# Redesigning a nanobody against ribonuclease VapC

The starting nanobody sat against a mostly helical face of ribonuclease VapC from Actinomycetota. Its long CDR3 made most of the contacts, hydrophobic and charged, while CDR1 and CDR2 covered the adjoining surface. All structures and outcomes here came from computational prediction, and real binding may differ.

Target sequence: MIVDASAIVAIVLDAPHSEQLAELVLDATAPKMSAATAVEVSAVLTRRLRPEDQRRVERLLDVWEVELVPFDAEQAAIACTAYRDFGRGSGHPAALNLGDCYSYALADVTGEPLLFAGDDFVHTDVTAAYPG

Starting binder: QVQLQESGGGLVQPGGSLRLSCAASGDFLFINTMGWYRQAPGHQRELVAVKSRTGAAKYTESVKGRFTISRDNARKMVYLQMNSLKPEDTAVYYCNALALVRRGGLMLIDDYWGQGTQVTVSS

In silico complex, binder last:
Amino acid sequence: MIVDASAIVAIVLDAPHSEQLAELVLDATAPKMSAATAVEVSAVLTRRLRPEDQRRVERLLDVWEVELVPFDAEQAAIACTAYRDFGRGSGHPAALNLGDCYSYALADVTGEPLLFAGDDFVHTDVTAAYPG
Amino acid sequence: QVQLQESGGGLVQPGGSLRLSCAASGDFLFINTMGWYRQAPGHQRELVAVKSRTGAAKYTESVKGRFTISRDNARKMVYLQMNSLKPEDTAVYYCNALALVRRGGLMLIDDYWGQGTQVTVSS
Repeated sequence: MIVDASAIVAIVLDAPHSEQLAELVLDATAPKMSAATAVEVSAVLTRRLRPEDQRRVERLLDVWEVELVPFDAEQAAIACTAYRDFGRGSGHPAALNLGDCYSYALADVTGEPLLFAGDDFVHTDVTAAYPG
Repeated sequence: QVQLQESGGGLVQPGGSLRLSCAASGDFLFINTMGWYRQAPGHQRELVAVKSRTGAAKYTESVKGRFTISRDNARKMVYLQMNSLKPEDTAVYYCNALALVRRGGLMLIDDYWGQGTQVTVSS
């Protein structure tokens, strides 16, 4: 199971479906996240949380044993194609941002389902880990 | 808040057995891990055994083969079966839970501890 930044942000900020998203991560055998996505998570939450709570999020990913997968050239090529095909300005309803393409690439390379919040990825060819 | 209630400590002879129990209660969404730590006088608190929600167990080397951790997720219980007890096992044993809780509009993970139960192994 590949974990997108939107899932972690939704869990931490107690957004809609936060409990269902959390349960799926807790019960996952080998949850993975792109190392690039981990930077995105850190950046988003640094703006929203006190330093004390930021450390708790870092602990959360560690305790859940989320493997950070290096972002490599194969993933970069896939992310470039995904941004062209599904990105903002493409005209595609997914309207993926750059960060979404990191998660897309890892899901495509691994063939694993993607855990996300929101509507962007539902318009792509990724398999949803949480169908809504 | 999560509350942890331990039971089952006591005095036992070398080679004897004890079974520790711990119940979790309170305001939590999920318990990620439950486990046992111990602290002898003048020593740091050390891990004894921990068990994840998915059932994986980890033990400190000195207790492998003698201690068995088990967990009842439905009852929010963790147990430590301690066999072949040695004087070196004498310590206060603390239940620990790592729980996901709502706090201040956030969902965060945090540690919770019991009050401890004394285990004494002596002749």

Numbering runs sequentially along each chain, without an antibody scheme. Every replacement was made in the binder, on the best design so far, which I call the template.

## CDR1 and CDR3 along the target helices

Trial 1 was N32Q/G105L/L108Y. N32 had touched target L26 and V63 and hydrogen-bonded to W64, G105 had grazed target L13 and D14, and L108 had rested on target R56. According to the prediction, the binder became far worse at holding the target. No reliable pose emerged, so contacts could not explain the loss.

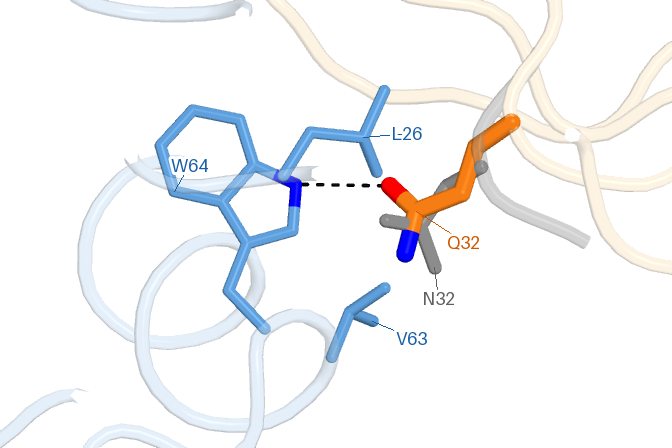
N32Q near target L26, V63 and W64, with the old side chain gray, the new one orange and target residues blue. Throughout, dashed lines are the polar contacts of just the one model drawn; the text goes by what most predictions agree on, which may be fewer bonds.

Trial 2 was F30Y/I109L/D111R. F30 had touched target E23 and L26, I109 had covered target L60 and V63, and D111 had paired with target R59. With these replacements, predicted binding was about the same. Y30 hydrogen-bonded to target D27 and L109 also reached target W64, possibly offsetting the salt bridge that R111 gave up.

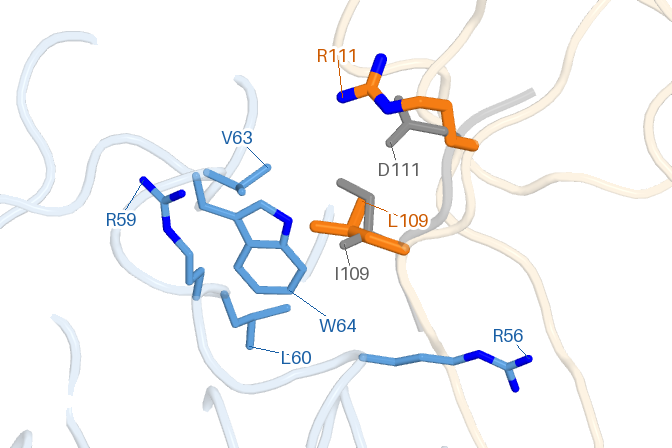
I109L/D111R near target R59, L60, V63 and W64.

Trial 3 was F30L/R102L/R103L. F30 had lain against target E23 and L26, R102 had formed salt bridges with target D14 and E19, and R103 had sat near the like-charged target R56. In the model, this set seemed strongly unfavorable to binding. L30 shifted to target A22 and E23, and the other new leucines hardly made contact. Leaving the acidic pair without a positive partner was a plausible cost.

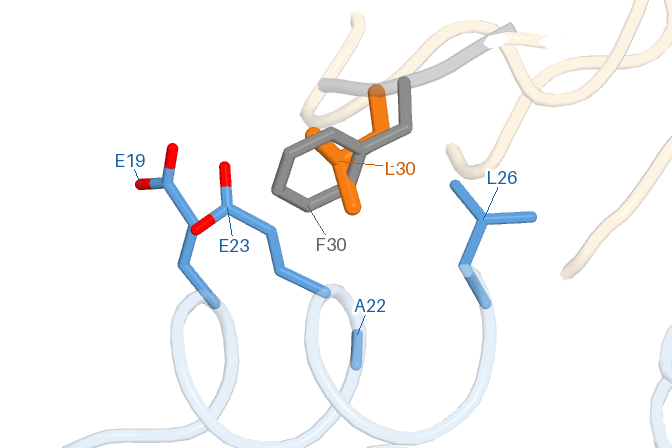
F30L near target A22, E23 and L26.

Trial 4 was M107W/D110Q/D111Y. M107 had touched target I11 and S18, with a backbone hydrogen bond to V12, while the aspartates had paired with target R56 and R59. This binder was predicted to underperform the template by a wide margin. W107 kept the backbone bond but turned to target D14, and both salt bridges became hydrogen bonds. Binder R102 also lost packing, perhaps crowded by the indole.

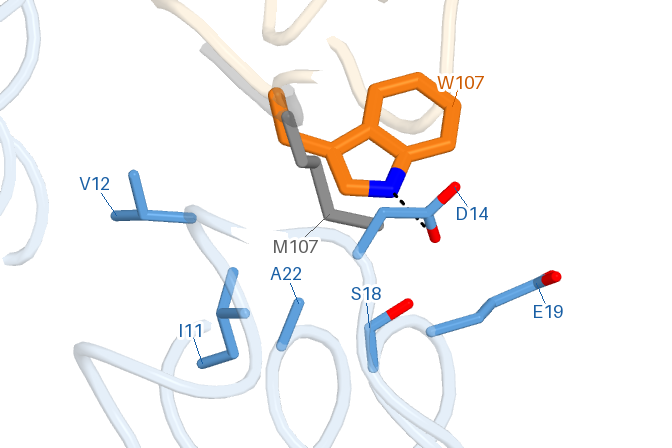
M107W near target I11, V12, D14 and S18.

Trial 5 was N32D/R103Y/L108M. N32 had hydrogen-bonded to target W64 beside V63, while R103 and L108 had been near target R56. The model suggested that binding would probably be compromised. M108 stayed on R56 and Y103 found no lasting partner. D32 kept only target L26, perhaps because a carboxylate suited this nonpolar patch poorly.

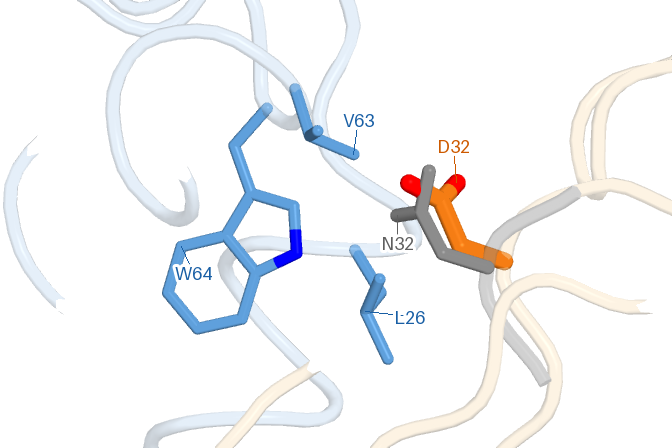
N32D near target L26, V63 and W64.

## CDR2 and the flanks of CDR3

Trial 6 was R53I/T54K/D110W. R53 had touched target L26 and paired with E23 and D27, T54 had only brushed that region, and D110 had paired with target R56. According to the prediction, the binder became better at holding the target, and it took over as the template. I53 and K54 both touched L26, with K54 hydrogen-bonding to the target backbone at A28 and W64. W110 lay against R56, as aromatic rings often do with arginine. Together these apparently outweighed the lost salt bridges.

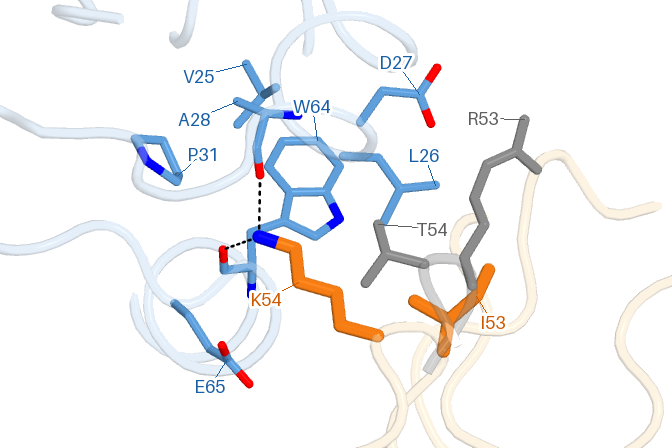
R53I/T54K near target L26, D27, A28 and W64.

Trial 7 was L100Y/I109F/D111G. L100 had touched target L60 and W64, I109 had spanned target R56, R59, L60 and V63, and D111 had paired with R59. With this set, the binder was expected to bind far worse. Y100 traded L60 for target A22, F109 moved toward W64, and G111 lost contact. Binder F30 came away from target A22 and E23, suggesting that the added rings crowded the patch.

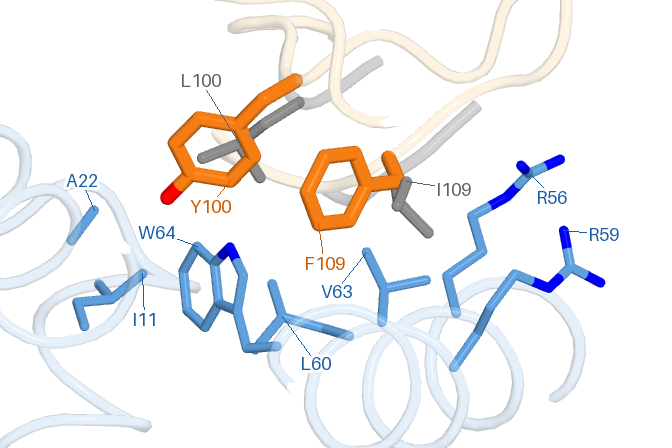
L100Y/I109F near target A22, L60, V63 and W64.

Trial 8 was F30L/R102K/D111Y. F30 had covered target A22, E23 and L26, R102 had bridged target D14 and E19, and D111 had paired with target R59. In the model, these replacements seemed unfavorable to binding. L30 kept only L26, K102 only D14, and Y111 hydrogen-bonded to R59. Lysine may have been unable to span both acids as arginine did, though F30L, shared with trial 3, was equally suspect.

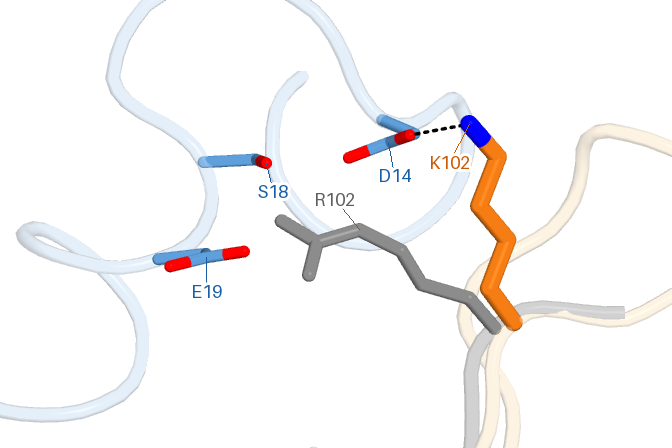
R102K near target D14 and E19.

Trial 9 was T33N/I109L. T33 had skimmed target V63, and I109 had lain along the helix from target R56 to V63. This binder was predicted to outbind the template and replaced it. N33 had no steady partner, L109 kept just target L60 and V63, and binder L98 regained V63. The contacts did not clearly explain the gain, and I109L had also appeared in the neutral trial 2.

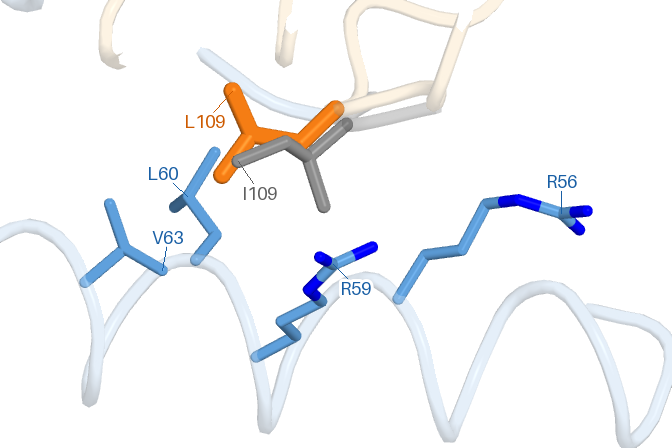
I109L near target R56, R59, L60 and V63.

## The CDR3 tip and its surroundings

Trial 10 was L29Y/M107V/W110E. L29 had touched target E19, M107 target I11 and S18, and W110 target R56. The model suggested that binding would probably suffer. Y29 hydrogen-bonded to target D14 and S18, V107 traded S18 for D14, and E110 paired with R56. Binder R102 lost E19, so the new polar contacts may have come at its expense.

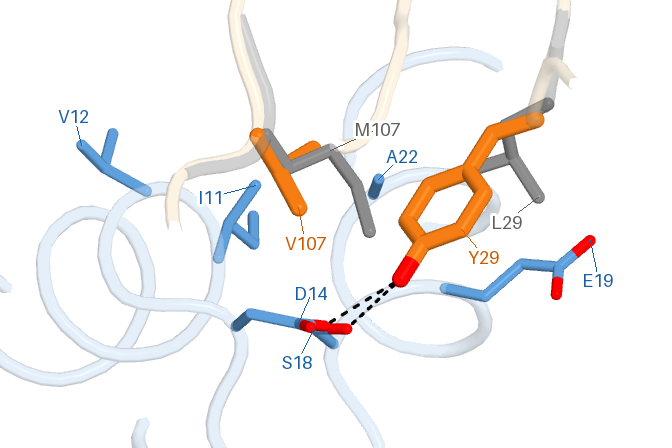
L29Y/M107V near target I11, D14, S18 and E19.

Trial 11 was L106N/D111W. L106 had nestled against target L13, L49 and D53, and D111 had paired with target R59. According to the prediction, the binder became worse at holding the target. Both new side chains made only glancing contact. Since trial 2 had tolerated losing the R59 salt bridge, putting a polar amide beside the target leucines looked the likelier cost.

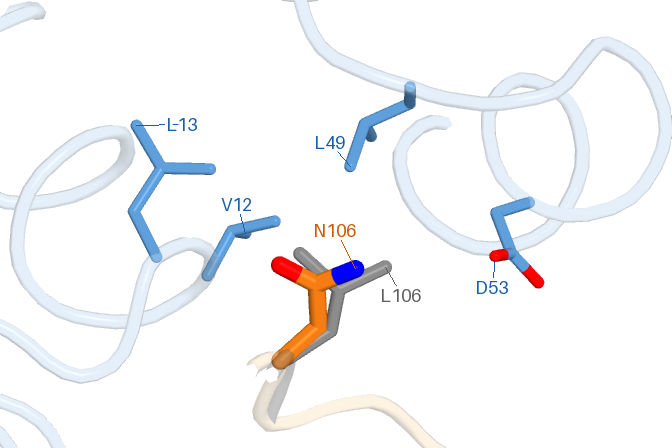
L106N near target L13, L49 and D53.

## CDR1 and the neighboring CDR3 contacts

Trial 12 was N32H/L98E. N32 had touched target V63 and hydrogen-bonded to W64, and L98 had rested on target R59 and V63. With this pair, the binder was expected to bind much as before. H32 kept V63 but lost the hydrogen bond, while E98 paired with R59 and binder K54 with target E65. The new charge pairs may simply have balanced the losses.

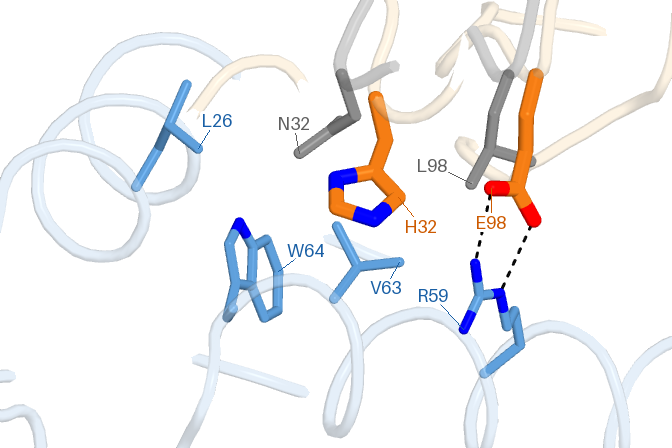
N32H/L98E near target R59, V63 and W64.

Trial 13 was L29F/F30Y/M107L. L29 had touched target E19, F30 target E23 and L26, and M107 target I11 and S18. In the model, the set seemed inconsequential for binding. F29 extended to E23 and Y30 hydrogen-bonded to target W64, while binder N32 lost its own W64 bond. L107 kept the backbone bond to target V12 but let go of S18, so gains and losses plausibly cancelled.

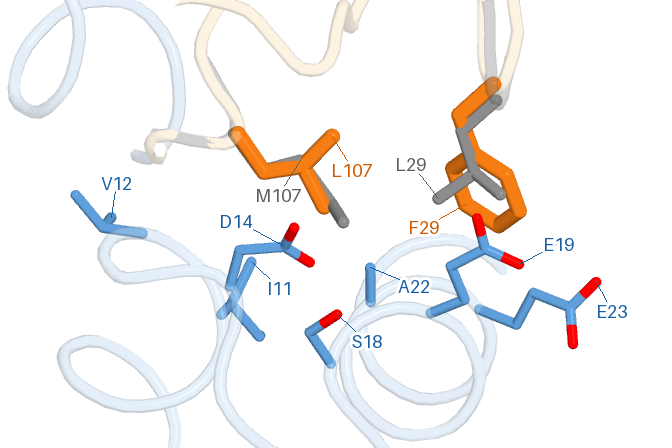
L29F/M107L near target I11, S18, E19 and E23.

Trial 14 was L100K/G105S/L109N. L100 had touched target W64, G105 had grazed target V12 to D14, and L109 had covered target L60 and V63. This binder was predicted to fall far short of the template. The pose changed, with K100 pairing with target D14, N109 hydrogen-bonding around I11, V12 and D14, and S105 left free. Removing both leucines probably cost the loop its hydrophobic seat.

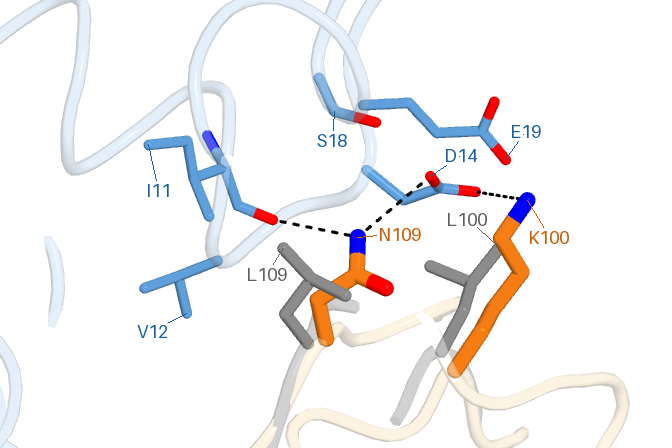
L100K/L109N near target I11, V12 and D14, with the old binder laid onto the new pose.

Trial 15 was L29F/F30Y/N32H. L29 had touched target E19, F30 target E23 and L26, and N32 target V63 and W64. The model suggested that binding would probably be improved, and this became the template. F29 spread over target E19, A22 and E23, Y30 hydrogen-bonded to W64, and H32 bonded to the V63 backbone. Compared with trial 13, either adding H32 or keeping M107 could have made the difference.

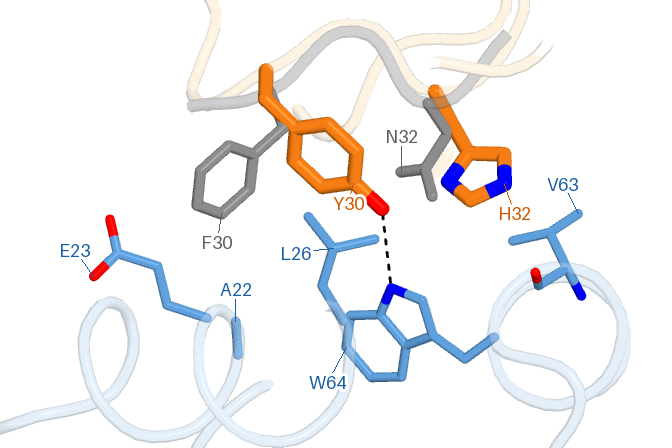
F30Y/N32H near target L26, V63 and W64.

Trial 16 was F29H/Y30W. F29 had covered target E19, A22 and E23, and Y30 had touched target L26 and hydrogen-bonded to W64. According to the prediction, the binder became worse at holding the target. H29 kept only E19, adding a hydrogen bond, and W30 spread across A22, E23, L26 and W64. The broader ring apparently did not repay the loss of the phenylalanine packing and tyrosine hydroxyl.

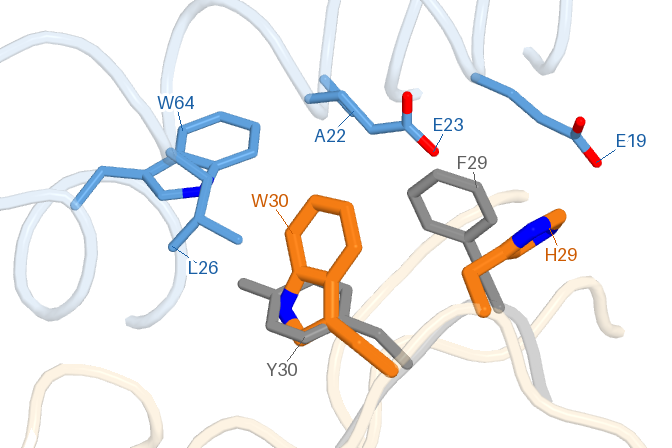
F29H/Y30W near target E19, A22, E23, L26 and W64.

## What this surface wanted

The best design came from trial 15 and carried L29F/F30Y/N32H/T33N/R53I/T54K/I109L/D110W. It was predicted to bind far better than the start, with a confidently modelled interface.

Final binder: QVQLQESGGGLVQPGGSLRLSCAASGDFFYIHNMGWYRQAPGHQRELVAVKSIKGAAKYTESVKGRFTISRDNARKMVYLQMNSLKPEDTAVYYCNALALVRRGGLMLLWDYWGQGTQVTVSS

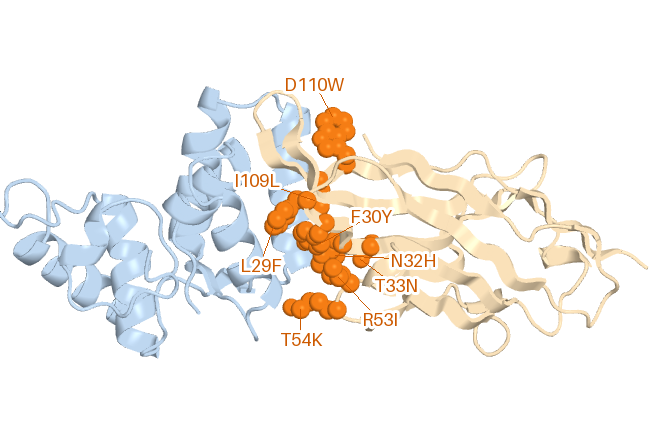
The final complex, with the target pale blue, the binder pale orange and side chains that differ from the start as orange spheres.

Replacements always came in groups, so preferences at single positions remained inferences. The predictions favored an aliphatic core in CDR3: binder L100 and L109 around target L60 and V63, L106 against target L13 and L49, and M107 beside target I11 with its backbone bonded to V12. They favored arginine at binder 102 for target D14 and E19, and tryptophan at 110, alongside L108, against target R56. Binder D111 paired with target R59 but looked less essential.

Outside CDR3, the predictions favored phenylalanine at binder 29 along target E19 to E23, tyrosine at 30 for target L26 and W64, and histidine at 32 and lysine at 54 to reach the target backbone. They disfavored sets that put polar groups or large rings at binder 100 and 109, asparagine at 106, tryptophan or valine at 107, aspartate or glutamine at 32, or leucine or lysine at 102.